Student: The target is a DUF4177 domain-containing protein from Fibrobacterota. Its site spans a helical stretch, nearby loops and a few strand residues, and the binder is a nanobody.

Target sequence: MQKWEYLLIIAEKYGKGIFGHVLPKEASWKVHFVNGENLKNWTDVTLYNYLNKIGEQGWEVTTMTTHTIIRTGSLPVEHMYLTAKRPKP

Starting nanobody: QVQLVESGGGLVQTGGSLRLSCAASGRISSLFGMGWFRQAPGKEREFVSSINLVSGSTFYANSVKGRFTISRDNAKNTVYLQMNSLKAEDTAVYYCAATDSPKYDWDDPSSYDYWGQGTQVTVSS

Modelled complex:
Amino acid sequence: MQKWEYLLIIAEKYGKGIFGHVLPKEASWKVHFVNGENLKNWTDVTLYNYLNKIGEQGWEVTTMTTHTIIRTGSLPVEHMYLTAKRPKP
Amino acid sequence: QVQLVESGGGLVQTGGSLRLSCAASGRISSLFGMGWFRQAPGKEREFVSSINLVSGSTFYANSVKGRFTISRDNAKNTVYLQMNSLKAEDTAVYYCAATDSPKYDWDDPSSYDYWGQGTQVTVSS
């Protein structure tokens, strides 16, 4: 019976801008949470580099969806939810 | 899997410098992080420095900031720890460590799966 292991990844669109504004070309997806836990220094971890690294370990992304989080009095925040799986021995 | 071999330890006077090397071999393309820990006699193993192999970010224990520098030579799969302004309290066995965990705490020894055998650094006055 084939068994699977999973990564649950939450990325957030993040970029440092000028005077507190995020410039469109400088914003990028950063990996914020993995399996429900915050990555330390997550703003250094681009989604692109992270996905290529886990690809080296055999992980396959199976779902990818984006959501905009809107709270009263705040700018919208973009999240991306990803699920990856790989075979267990 | 992954093998780590340290070198560069030795005896040095206070204020001196040493450069430690850690050569990695095996399935190194899967590594998420590499770093250095140290253990003095009778003490717990403590974090010294690490490098995130996905982002290139470097991290240091407060006790070594400004004196130690971690760097990486991708062509040789080697991580270095340049140790300057050495003090007696830096005396310890220094261990290279690596992890292939997609989620790891860069300063927590329990997050690292691969360890070298250690190299002794002795700082004398």

How do the two meet?

Tutor: All structures and binding effects here are computed rather than measured, and may be mistaken. Numbering is sequential along each chain, with no antibody scheme. The binder's CDR1 lies against the target helix around K53 and Q57. CDR2 reaches target N41, D44, N49 and K53, while CDR3 spans from the helix to the loop carrying E37 and K40.

Student: Does S30R reduce the binder's predicted affinity?

Tutor: No, it leaves it about as is, so the starting design remains the incumbent. S30 in CDR1 hydrogen-bonds through its backbone to target Q57. Arginine keeps that bond and also rests against Q57, but brings its positive charge near target R86. The gain and the repulsion may cancel.

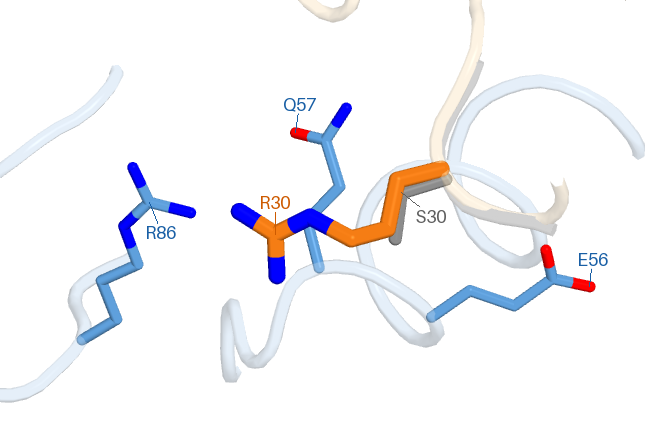
S30R near target E56, Q57 and R86, with the old side chain in gray, the new one in orange and target residues in blue. These views use one predicted model apiece and draw its polar contacts as dashes; the text counts only contacts that most of the models share.

Student: Is the K103E design expected to bind less or more avidly than the incumbent?

Tutor: Far less avidly. K103 in CDR3 lies against target V34, E37 and L39 and forms a salt bridge with E37. With glutamate, the binder has no reliable placement, plausibly because an attraction to E37 becomes a repulsion.

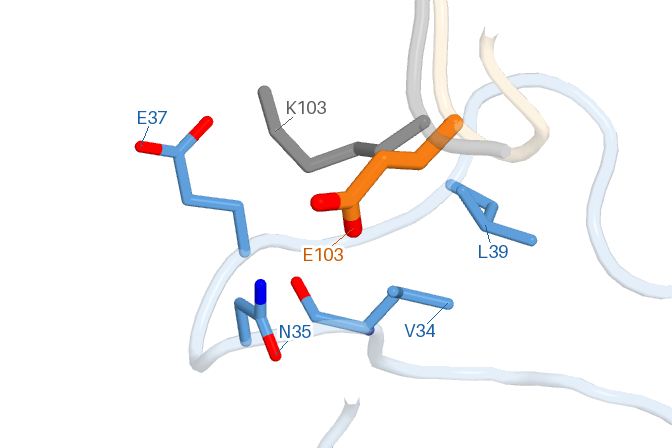
K103E laid onto the earlier design's pose, with target V34, E37 and L39.

Student: Would P102I tighten or loosen the modelled grip?

Tutor: Loosen it, greatly. P102 in CDR3 touches target L7, and its backbone hydrogen-bonds to Y50. The isoleucine design finds no dependable position. Isoleucine is hydrophobic too, so proline's compact ring and its restraint on the loop may be what matter.

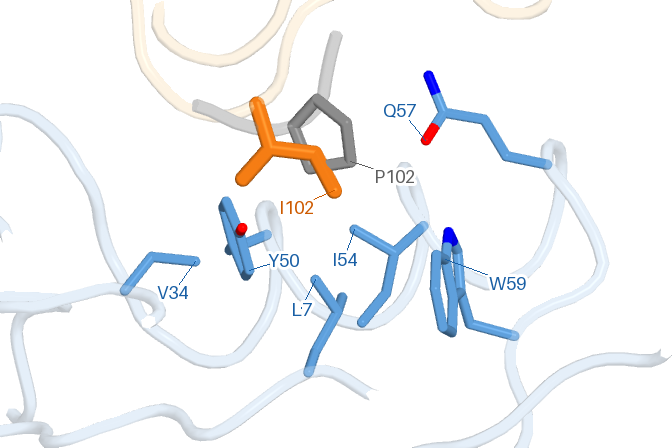
P102I with target L7, Y50, I54 and W59.

Student: Would swapping the incumbent for the S57L design improve our hit?

Tutor: No, a large setback is predicted. S57 in CDR2 hydrogen-bonds to target D44, and with leucine the docking becomes uncertain. Leucine has no hydroxyl to offer and probably puts greasy bulk beside a carboxylate.

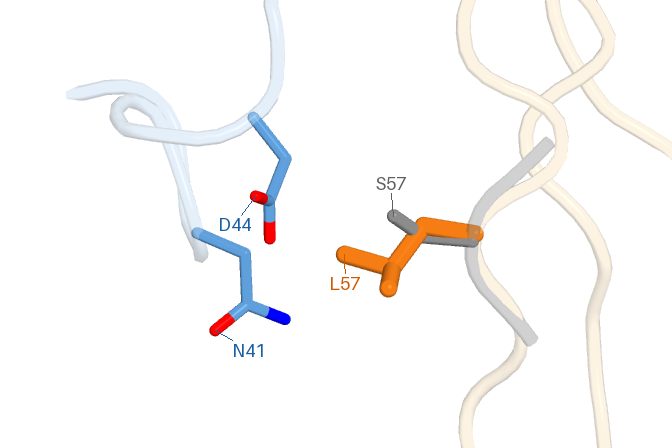
S57L beside target N41 and D44.

Student: State how S55D alters the interaction.

Tutor: The predicted interaction is diminished. S55 in CDR2 sits against target D44, and the aspartate design cannot be placed with confidence. A larger side chain may fit poorly here, and its negative charge could also repel D44.

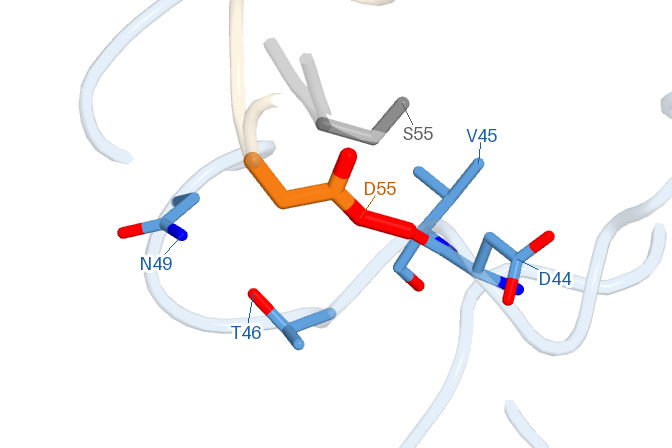
S55D with target D44, V45, T46 and N49.

Student: Does F32Y reduce the computed affinity?

Tutor: Yes, sharply. F32 in CDR1 nestles among target Y50, K53, I54 and Q57. Tyrosine adds only a hydroxyl, yet no convincing complex emerges. This suggests a snug spot that cannot accommodate a polar tip on the ring.

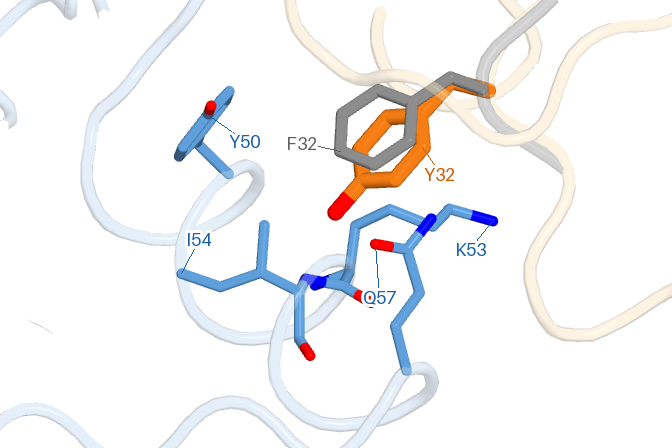
F32Y laid onto the earlier design's pose, among target Y50, K53, I54 and Q57.

Student: Does the S30W design bind less or more avidly in the prediction?

Tutor: More avidly, and it becomes the incumbent. Tryptophan keeps serine's backbone bond to target Q57, leans on that residue and adds a hydrogen bond to the backbone of E56. It seems to supply the packing that arginine offers, plus an extra bond, without putting a positive charge near target R86.

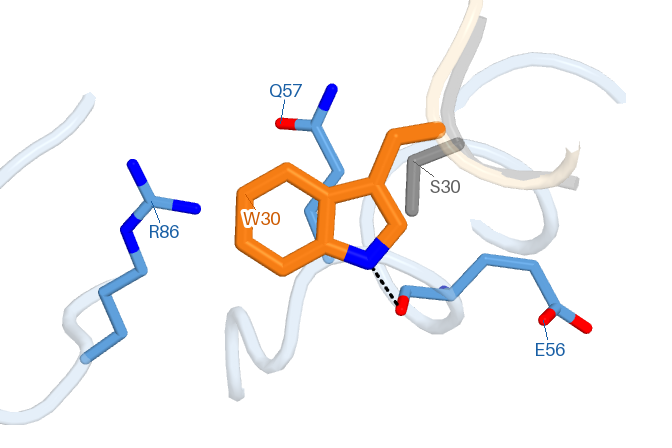
S30W near target E56, Q57 and R86.

Student: With W30 carried forward, would D100K tighten or loosen the grip?

Tutor: It is predicted to loosen it severely. D100 in CDR3 makes a backbone hydrogen bond to target Q57, and the lysine design has no settled position. Lysine has the same backbone, so that contact doesn't explain the loss. Perhaps aspartate helps shape the loop.

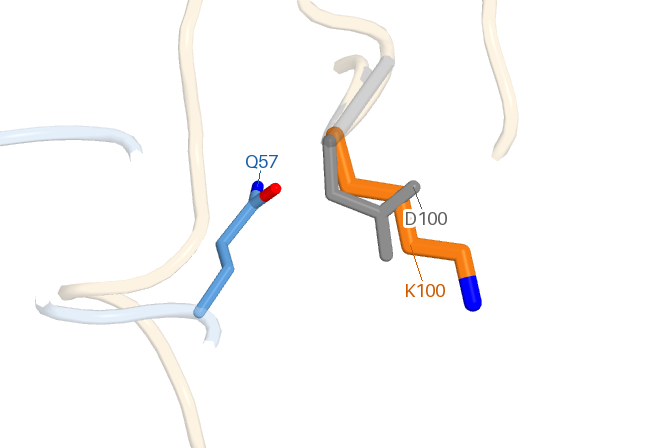
D100K beside target Q57.

Student: Would trading the incumbent for the L31S design be an improvement?

Tutor: No, the prediction is a major setback. L31 in CDR1 bonds to target K53 through its backbone, and with serine the binder's placement is doubtful. Again the contact gives no explanation, though leucine's side chain may support the conformation of CDR1.

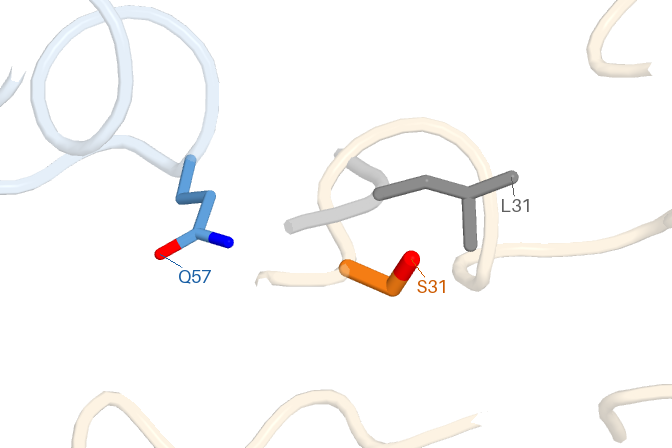
L31S near target Q57.

Student: How does F32Q alter the interaction?

Tutor: The modelled interaction is greatly diminished. Phenylalanine's seat on the target helix gives way to an unresolved complex. Glutamine is flexible and polar, and taken with tyrosine it suggests that this spot prefers a wholly nonpolar ring.

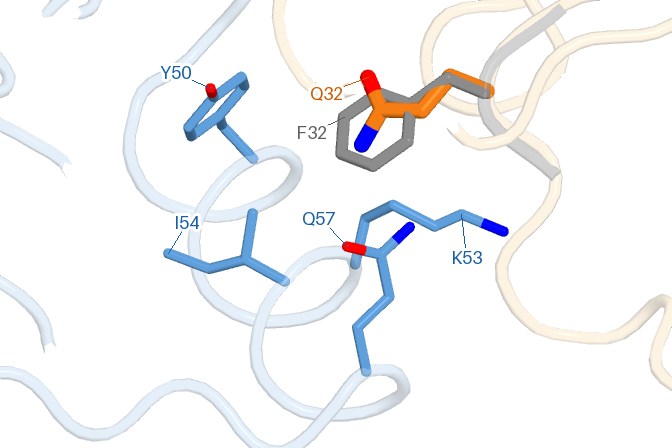
F32Q laid onto the earlier design's pose, among target Y50, K53, I54 and Q57.

Student: Does L31P reduce the expected affinity?

Tutor: Yes, by a lot. Leucine's backbone bonds to target K53, whereas the proline design has no trustworthy fit. Proline lacks an amide hydrogen and restricts the backbone. Since serine also fares badly, however, losing leucine's side chain may be the shared cause.

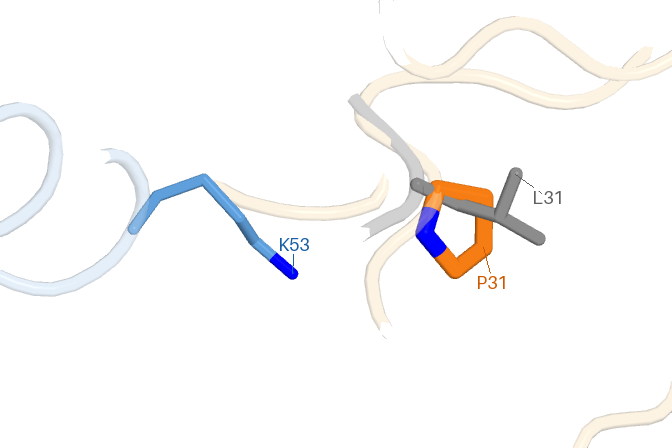
L31P laid onto the earlier design's pose, beside target K53.

Student: Is the K103R design predicted to bind less or more avidly than the incumbent?

Tutor: More avidly, so R103 joins W30 in the incumbent. In the S30W design, K103 touches target V34 and L39 but lacks the starting design's salt bridge. Arginine keeps both contacts, lies against E37, forms the salt bridge with it and hydrogen-bonds to the backbone of N38. Its longer reach and several hydrogen-bond donors probably let it serve both partners at once.

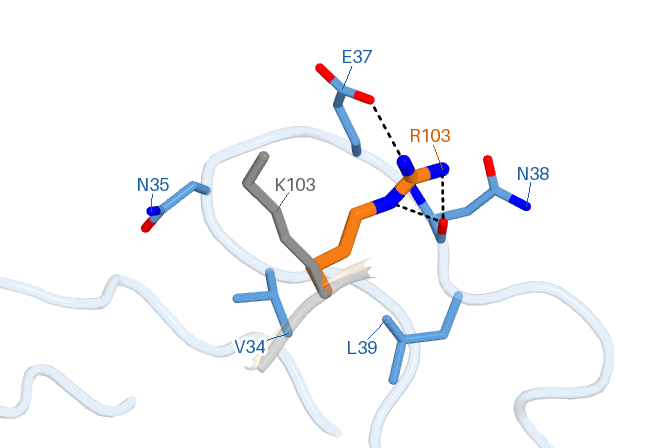
K103R with target V34, E37, N38 and L39.

Student: Would N52D tighten or loosen the computed grip?

Tutor: Tighten it, and this design becomes the incumbent. N52 in CDR2 only grazes target V45, and aspartate has no consistent contact with the target. Nearby, binder V54 gains contact with target Y50. The effect may be indirect, through the way CDR2 settles, since the residue's own contacts don't account for it.

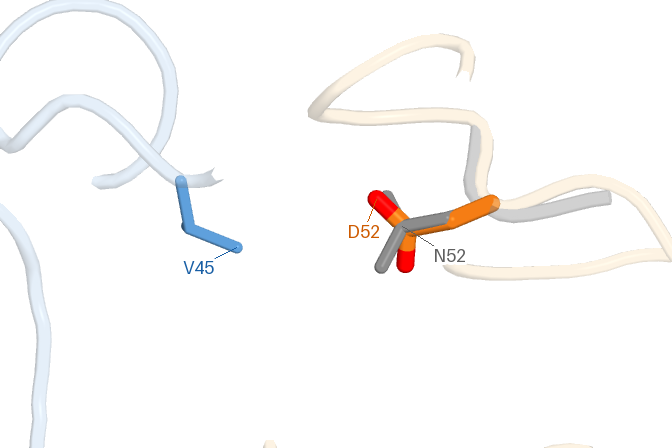
N52D near target V45.

Student: Would replacing that incumbent with the S55N design improve our hit?

Tutor: No, it is a large predicted setback. S55 now rests on target D44 and V45, while asparagine keeps only D44. The binder shifts, its V54 leaves target Y50, and its R103 loses the salt bridge to E37. Both neutral asparagine and charged aspartate do poorly here, so size is a likelier common cause than charge.

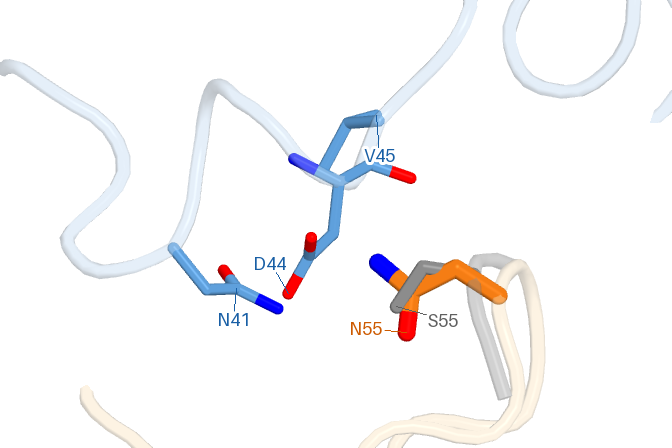
S55N with target N41, D44 and V45.

Student: State how D107N alters the interaction.

Tutor: It leaves the predicted interaction essentially unaltered, and the incumbent keeps D107. This CDR3 residue forms a salt bridge with target K40, which asparagine replaces with a hydrogen bond. A polar partner seems to be enough there.

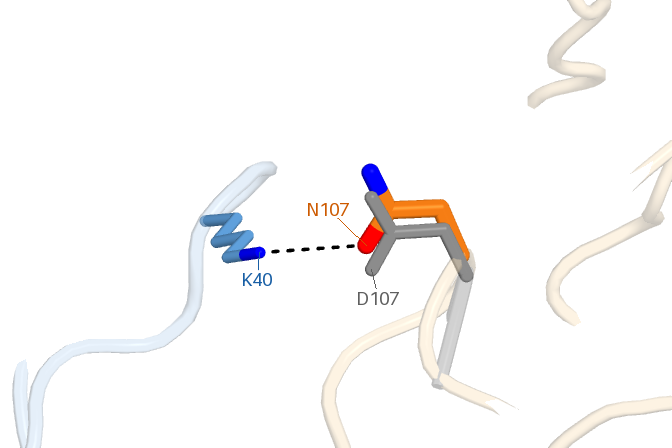
D107N beside target K40.

Student: Does R103F reduce the modelled affinity?

Tutor: Yes, steeply. Phenylalanine still covers target V34, E37 and L39, but loses arginine's salt bridge to E37 and its bond to N38. Farther away, binder W30 gains contact with target R86 but loses its bonds to E56 and Q57, and binder F32 leaves target I54. Packing alone at position 103 appears insufficient to keep the interface aligned.

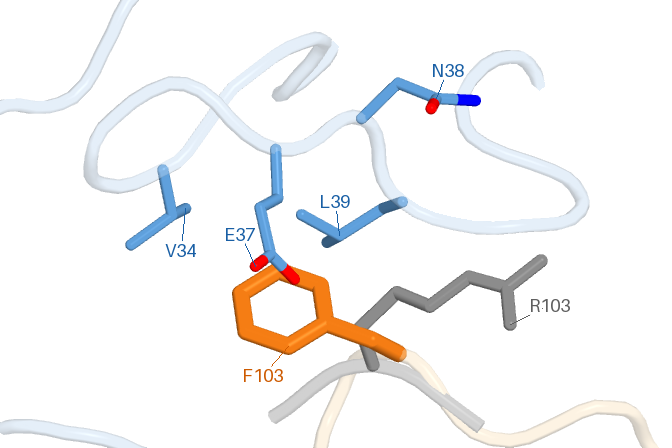
R103F with the old binder laid onto the new pose, beside target V34, E37, N38 and L39.

Student: Which design comes out best overall?

Tutor: The one carrying S30W, N52D and K103R. It is predicted to bind far better than the starting design, with moderate confidence in its modelled interface.

Final nanobody: QVQLVESGGGLVQTGGSLRLSCAASGRISWLFGMGWFRQAPGKEREFVSSIDLVSGSTFYANSVKGRFTISRDNAKNTVYLQMNSLKAEDTAVYYCAATDSPRYDWDDPSSYDYWGQGTQVTVSS

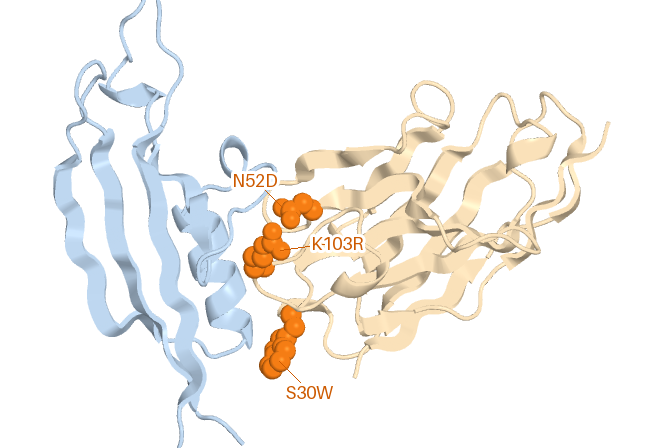
The whole final complex, with the target in pale blue, the binder in pale orange and the side chains that differ from the start as orange spheres.

Student: What does this target want from a binder?

Tutor: Along the target helix, the predictions favor backbone hydrogen bonds from binder S29, W30, L31, D100 and P102 to target Y50, K53 and Q57. They favor tryptophan at binder position 30, which also reaches target E56, and phenylalanine at 32, against Y50, K53 and I54.

At the target loop, they favor a long, positive hydrogen-bond donor at binder position 103, with arginine the best of those tried against E37 and N38. Target K40 takes packing from binder W106 and either aspartate or asparagine at 107. In CDR2, they favor aspartate at 52 and small serines at 55 and 57 beside target D44, while binder V54 rests on the helix and F59 on target N41.

They disfavor an acidic or purely hydrophobic residue at binder position 103, polar groups at 32 and larger side chains at 55 or 57. They also argue for keeping L31, D100 and P102, because a residue that bonds through its backbone may still need its own side chain.